Researcher: How does an antibody grip a site where acidic side chains surround an exposed tyrosine and an arginine? The target is an Lrp/AsnC family transcriptional regulator from Maritalea, and the binder is an Fv.

Target sequence: MTTCVFVQLRCHPGKTYEVADAIYEREITSELYSTSGDFDLLMKIYIPDGEDVGMFINDHIVDIPGISRSLTTLTFKAF

Starting design: VH: EVQLQQSGAELVKPGASVKLSCKASGYTFDEALMHWVKQRPGRGLEWIGRINVLLDIVKYNEKFKSKATLTVDKPSSTAYMQLSSLTSEDSAVYYCARKDVFSTNKGFYWGQGTTLTVSS VL: QAVVTQESALTTSPGETVTLTCRSSTGAVTTVNYANWVQEKPDHLFTGLIGGTSTRMPGVPARFSGSLIGNKAALTITGAQTEDEAIYFCALRIDDLWVFGGGTKLTVL

The two are predicted to dock like this:
Amino acid sequence: MTTCVFVQLRCHPGKTYEVADAIYEREITSELYSTSGDFDLLMKIYIPDGEDVGMFINDHIVDIPGISRSLTTLTFKAF
Amino acid sequence: EVQLQQSGAELVKPGASVKLSCKASGYTFDEALMHWVKQRPGRGLEWIGRINVLLDIVKYNEKFKSKATLTVDKPSSTAYMQLSSLTSEDSAVYYCARKDVFSTNKGFYWGQGTTLTVSS
Amino acid sequence: QAVVTQESALTTSPGETVTLTCRSSTGAVTTVNYANWVQEKPDHLFTGLIGGTSTRMPGVPARFSGSLIGNKAALTITGAQTEDEAIYFCALRIDDLWVFGGGTKLTVL
């Protein structure tokens, strides 16, 4: 069973496409969107069973150059 | 099913350029990274680079940065690699390999290879 | 300059379990290296087996599995078949670039 989470990313000015490309390369997201508002990118991620959500985000996303902020939203139930 | 059809064998003279093609049959060509790999006889595989089809962003192995140019044509679902200033060291089999970004399949789908022979 | 190292050759027998390994010169192989395993058969027939460390590609027999063992990526063939005689390459993503190992020639006798 996998855990579904959403991650919103704020990127440094002019870095959104580079960050998106890095996300593509890392093969970690099922969906990726550019967004308006406080964040620039929205990711939908399925975390593999047995992996800690916080460690997964830290290991795969946080070190991508060009990210200034991230916000992880856990999900509990799909309707 | 993902299939990659590469162009036929090429025989070219030193100093020339060649453009190899890799046509993908797939429903989400824009959601892929297209990789290129070189194989010489008795040697392992060398990663040349890859192109992000959606964003048109290319990354190269530094060894190949002045040799190879990667492009795509989205309407035809075709990736291209141009090799310039050919020498005998460029004689090899070249593969395209597709990696789907949003697929649960995390591996590479390989083309059949294109043999390039650089001969005077 | 990262180097990825594999056994040059291994020999096994039909029905035996064999494990191939893939080591990085830059440190322990983890899930962030997204280990991939590729089978090469004559004549230059390449088939992706495993991606993302442990994800088996569609159509790949269940006897192939990928994992991390110690500081290495591993491909395990549980109950090897004679048709598994091939060259097996691993590829690791290191600093957002891909590096292939030298390949392991597996002989099944």
């Amino acid at each position: 069973m996998t855990t579904c989470v959403f991650v919103q990313l704020r990127c440094h000015p002019g870095k959104t496409y580079e960050v998106a490309d890095a996300i593509y390369e890392r093969e970690i997201t099922s969906e990726l969107y550019s967004t308006s508002g406080d964040f620039d990118l929205l990711m939908k991620i399925y975390i593999p069973d047995g992996e800690d959500v916080g460690m997964f985000i830290n290991d795969h996303i946080v070190d991508i150059p060009g990210i200034s902020r991230s916000l992880t939203t856990l999900t509990f139930k799909a309707f | 099913e993902v299939q990659l059809q590469q162009s036929g064998a090429e025989l070219v003279k030193p100093g020339a350029s060649v453009k190899l093609s890799c046509k993908a049959s797939g429903y989400t060509f824009d959601e892929a990274l297209m990789h290129w790999v070189k194989q010489r006889p008795g040697r392992g595989l060398e990663w040349i680079g890859r192109i992000n089809v959606l964003l048109d962003i290319v990354k190269y192995n530094e060894k190949f940065k002045s040799k190879a140019t990667l492009t795509v044509d989205k309407p035809s679902s075709t990736a291209y690699m141009q090799l310039s200033s050919l020498t005998s060291e460029d004689s090899a089999v070249y593969y395209c390999a597709r990696k789907d970004v949003f697929s649960t399949n995390k591996g590479f789908y390989w083309g059949q290879g294109t043999t390039l022979t650089v001969s005077s | 300059q990262a180097v990825v190292t594999q056994e040059s050759a291994l020999t096994t027998s039909p029905g035996e379990t064999v494990t191939l390994t893939c080591r990085s010169s830059t440190g322990a192989v983890t899930t962030v290296n997204y280990a991939n395993w590729v089978q090469e058969k004559p004549d230059h027939l390449f088939t992706g087996l495993i991606g993302g460390t442990s994800t088996r590609m569609p159509g790949v027999p269940a006897r192939f599995s990928g994992s991390l063992i110690g500081n290495k990526a591993a491909l395990t063939i549980t109950g090897a078949q004679t048709e598994d005689e091939a060259i097996y390459f691993c590829a690791l993503r290191i600093d957002d670039l891909w590096v292939f190992g030298g390949g392991t020639k597996l002989t099944v006798l």

Modeller: It has to match those charges while covering the nonpolar surface between them. The complexes here are modelled and the binding outcomes predicted, with nothing measured. Numbering runs sequentially along each chain, without an antibody scheme.

At the start, heavy-chain R50 forms salt bridges with target D21 and E25, and several heavy-chain hydrophobic residues gather around target Y24. The light chain reaches target E25, R26 and H60.

Researcher: Is light-chain R93F beneficial, detrimental or neutral?

Modeller: Beneficial, by prediction, and it becomes the running best. The arginine in CDR-L3 lies against target E25 and R26, placing two positive charges together. Phenylalanine keeps the E25 contact and probably helps by removing that repulsion.

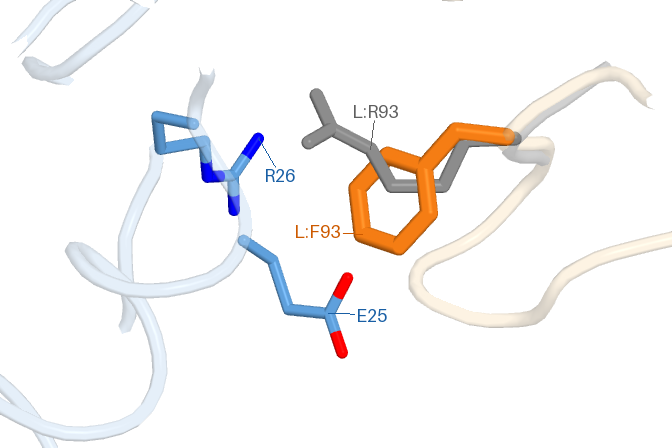
Light-chain R93F beside target E25 and R26, with the old side chain gray, the new one orange and target residues blue. The close-ups each come from a single predicted structure, whose polar contacts are dashed; the text counts only contacts that most of the models share.

Researcher: Does light-chain Y34R strengthen or weaken the complex?

Modeller: It is predicted to do neither, so the running best stands. The CDR-L1 tyrosine touches target R26 and E27 and hydrogen-bonds to H60. Arginine makes salt bridges with target E25 and E27 but gives up H60, while light-chain V32 loses its packing. The gains and losses may cancel.

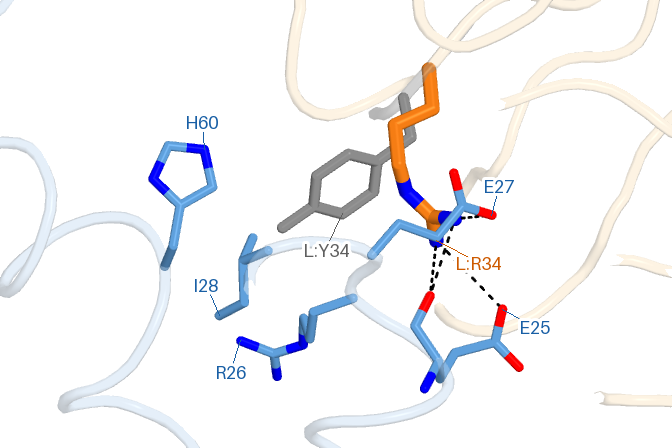
Light-chain Y34R with target E25, R26, E27, I28 and H60.

Researcher: With heavy-chain L55S + light-chain T31D, is the binder better, worse or equivalent?

Modeller: Worse, as modelled, and both edits are dropped. The CDR-H2 leucine covers target Y17, A20 and D21, whereas serine only grazes D21. The light-chain threonine brushes target H60, and its replacement puts a negative charge near target E51. Lost packing or repulsion could be responsible.

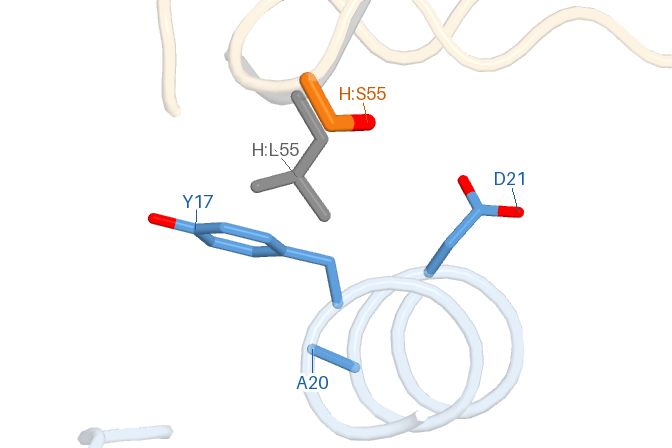
Heavy-chain L55S with target Y17, A20 and D21.

Researcher: Does heavy-chain K59L leave binding unchanged?

Modeller: Yes, predicted binding is about the same, and lysine stays. Either side chain at this CDR-H2 position only skims target D21, so there seems little to gain or lose.

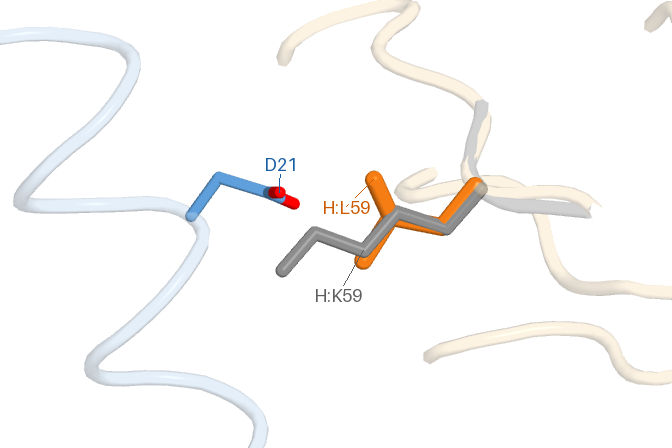
Heavy-chain K59L with target D21.

Researcher: In which direction does heavy-chain K99Y push binding?

Modeller: Downward in the prediction, so it is set aside. The CDR-H3 lysine's salt bridge to target E27 becomes a hydrogen bond, and light-chain W98 loses its bond to target E25. A new salt bridge from heavy-chain K59 to E25 apparently cannot compensate.

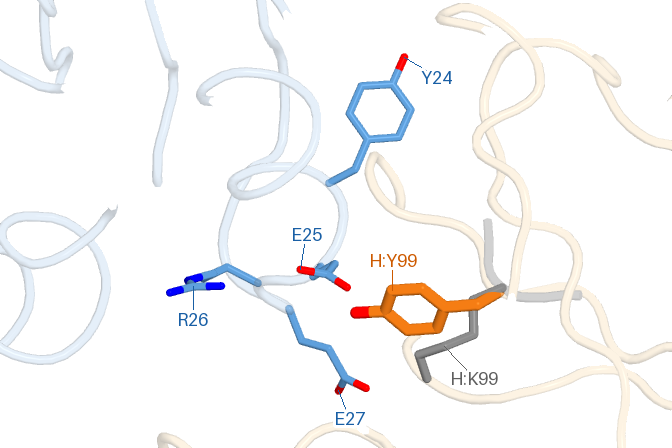
Heavy-chain K99Y with target Y24, E25, R26 and E27.

Researcher: How would you label heavy-chain V101L?

Modeller: Beneficial, as computed, making this design the running best. Both side chains rest on target Y24 from CDR-H3, but the longer leucine may fit the ring better. Heavy-chain L54 and L55 gain contact with Y24 as heavy-chain L33 and N52 lose it, and heavy-chain K59 pairs with target E25, so the benefit may be partly indirect.

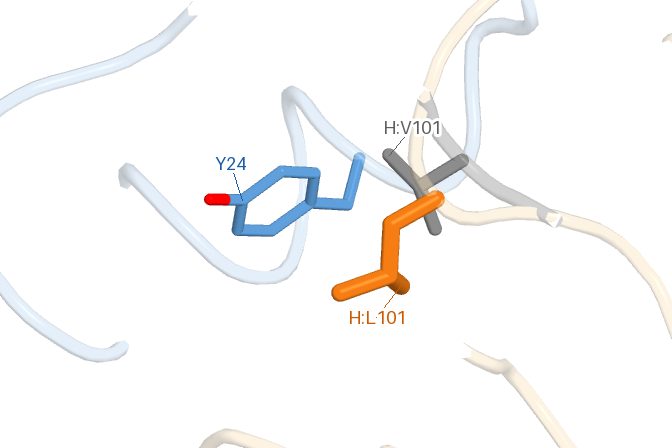
Heavy-chain V101L with target Y24.

Researcher: Is the complex stronger or weaker with light-chain V32A?

Modeller: Neither, by prediction, and valine remains. It sits against target D59 and H60, which alanine scarcely reaches. That CDR-L1 packing appears to contribute little.

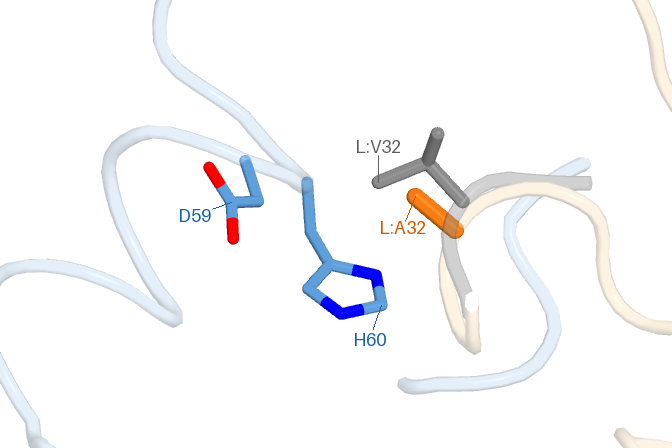
Light-chain V32A with target D59 and H60.

Researcher: How do you rate heavy-chain S103A + light-chain F93L?

Modeller: A better predicted binder, and the new running best. In CDR-H3, alanine gives up serine's side-chain hydrogen bond to target T29, keeps the backbone-to-backbone one, and adds contact with target E27. The light-chain leucine touches target R26 as well as E25. Both may improve the fit, but their contributions cannot be separated.

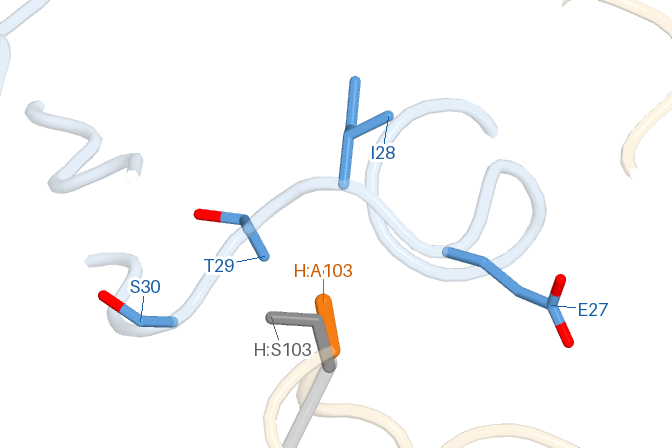
Heavy-chain S103A with target E27, I28, T29 and S30.

Researcher: Does binding stay the same with heavy-chain A103E + light-chain L93N?

Modeller: No, predicted binding goes down, and neither edit is kept. Glutamate loses alanine's close packing and its backbone bond to target T29, perhaps because it is too large or too acidic beside target E27. Asparagine trades leucine's packing for a hydrogen bond to target E25. Either edit could account for the drop.

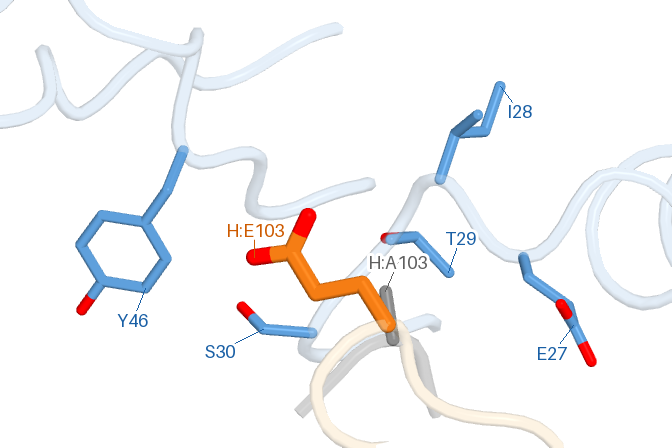
Heavy-chain A103E with target E27, I28, T29, S30 and Y46.

Researcher: Which way does heavy-chain N52I move binding?

Modeller: Downward, as modelled, so asparagine stays. Isoleucine touches target D21 and Y24 but cannot make asparagine's hydrogen bond to D21, and heavy-chain L54 and L55 lose packing. Although heavy-chain K59 gains salt bridges, this CDR-H2 position seems to need its polar group.

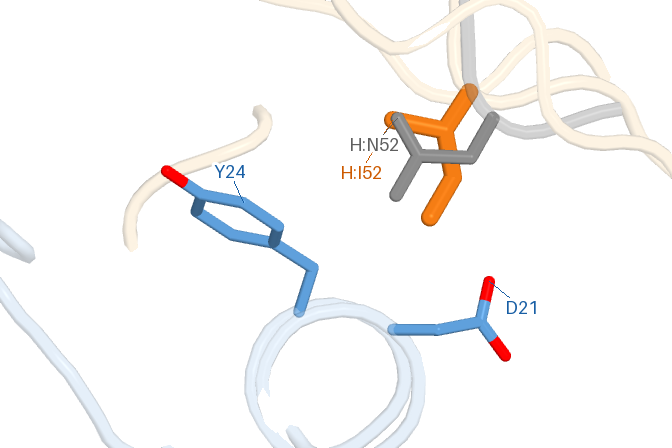
Heavy-chain N52I with target D21 and Y24.

Researcher: Is heavy-chain R50K + heavy-chain L101E beneficial, detrimental or neutral?

Modeller: Strongly detrimental in the prediction, and both are discarded. Lysine preserves the salt bridges to target D21 and E25. Glutamate loses leucine's hold on target Y24 and finds no stable partner, while heavy-chain F102 and A103 shed contacts. That suggests a cost to putting charge in the hydrophobic cluster, though neither edit is tested alone.

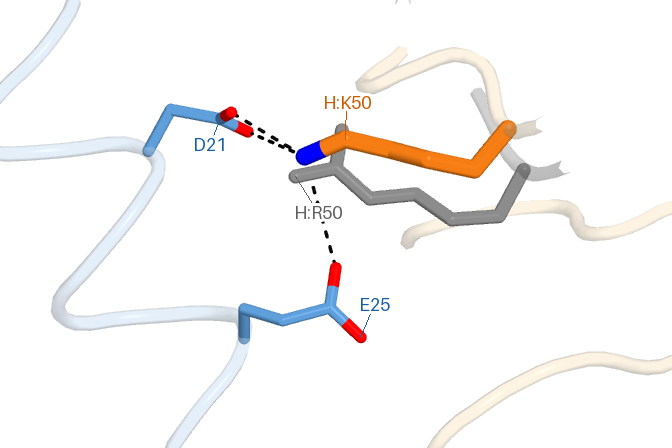
Heavy-chain R50K with target D21 and E25.

Researcher: On the present running best, does light-chain Y34R strengthen or weaken the complex?

Modeller: It weakens the modelled complex and is not adopted. Arginine keeps the bond to target R26's backbone and pairs with E27, but loses tyrosine's packing and H60 bond. Unlike before, it makes no salt bridge to target E25, and heavy-chain A103 loses its backbone bond to target T29. That may explain why a previously neutral edit now has a cost.

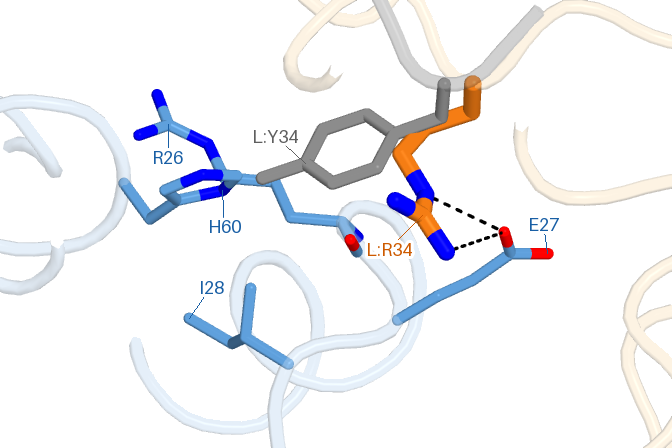
Light-chain Y34R with target R26, E27, I28 and H60.

Researcher: Is the light-chain V32S design better, worse or equivalent?

Modeller: Equivalent, by prediction, so the running best holds. Serine exchanges valine's packing for a hydrogen bond to target D59's backbone, while light-chain Y34 loses its bond to target R26. As with alanine, the position looks tolerant.

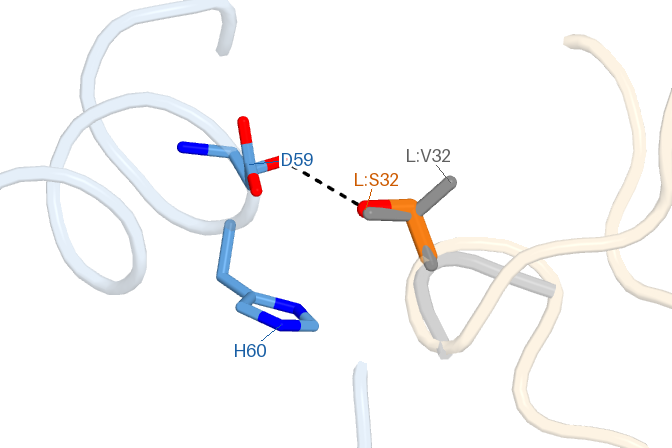
Light-chain V32S with target D59 and H60.

Researcher: Does light-chain Y34F leave binding unchanged?

Modeller: No, computed binding falls, and tyrosine is retained. Phenylalanine still lies against target R26, E27, I28 and H60, but the hydrogen bonds to H60 and the R26 backbone disappear. The ring alone seems insufficient.

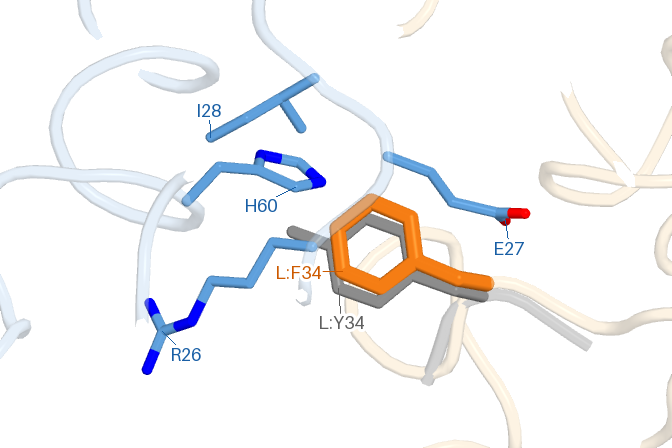
Light-chain Y34F with target R26, E27, I28 and H60.

Researcher: In which direction does heavy-chain K106E push binding?

Modeller: Downward, by prediction, so lysine stays. Both CDR-H3 side chains touch target E27, but glutamate probably repels it. Heavy-chain A103 and G107 also lose their contacts with E27.

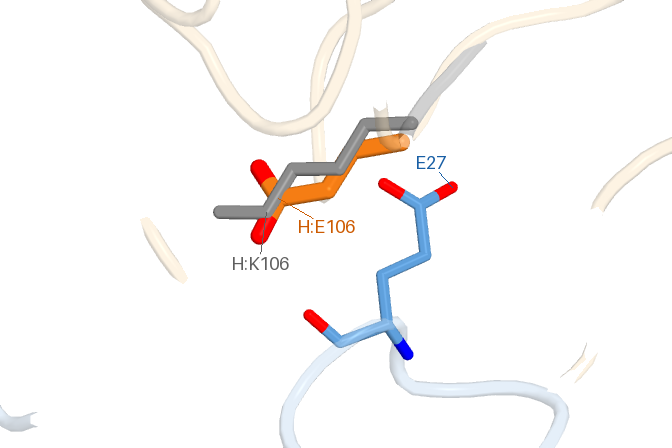
Heavy-chain K106E with target E27.

Researcher: Which design is best overall?

Modeller: The one with heavy-chain V101L + heavy-chain S103A + light-chain R93L. It is predicted to bind far better than the start, and its interface is modelled with confidence.

Final design: VH: EVQLQQSGAELVKPGASVKLSCKASGYTFDEALMHWVKQRPGRGLEWIGRINVLLDIVKYNEKFKSKATLTVDKPSSTAYMQLSSLTSEDSAVYYCARKDLFATNKGFYWGQGTTLTVSS VL: QAVVTQESALTTSPGETVTLTCRSSTGAVTTVNYANWVQEKPDHLFTGLIGGTSTRMPGVPARFSGSLIGNKAALTITGAQTEDEAIYFCALLIDDLWVFGGGTKLTVL

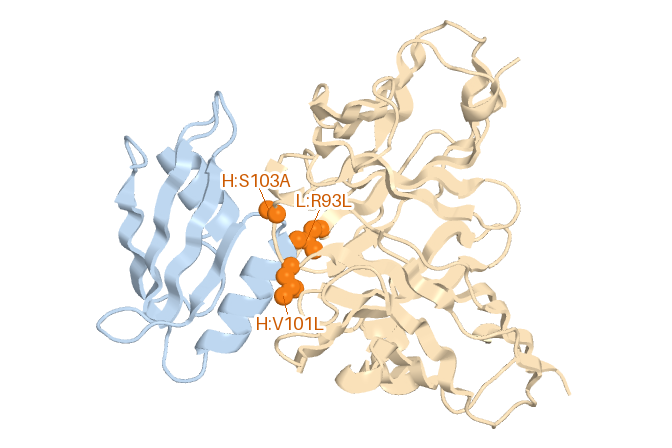
The whole final complex, with the target pale blue, the binder pale orange and side chains that differ from the start as orange spheres.

Researcher: What does this target want from a binder?

Modeller: The predictions favor hydrophobic cover for target Y24 and Y17, supplied by heavy-chain L54, L55, I57, L101 and F102. Around that patch, they favor polar partners for the acids: heavy-chain R50 for target D21 and E25, heavy-chain N52 for D21, and heavy-chain K99 and K106 near target E27.

They also favor a small residue at heavy-chain 103, whose backbone bonds to target T29, a nonpolar one at light-chain 93, and tyrosine with its hydroxyl at light-chain 34. Light-chain 32 and heavy-chain 59 tolerate the substitutions tried.

They argue against like charges beside target R26 or E27, polar or charged replacements in the hydrophobic patch, and giving up the hydrogen bonds of heavy-chain N52 or light-chain Y34 for packing alone.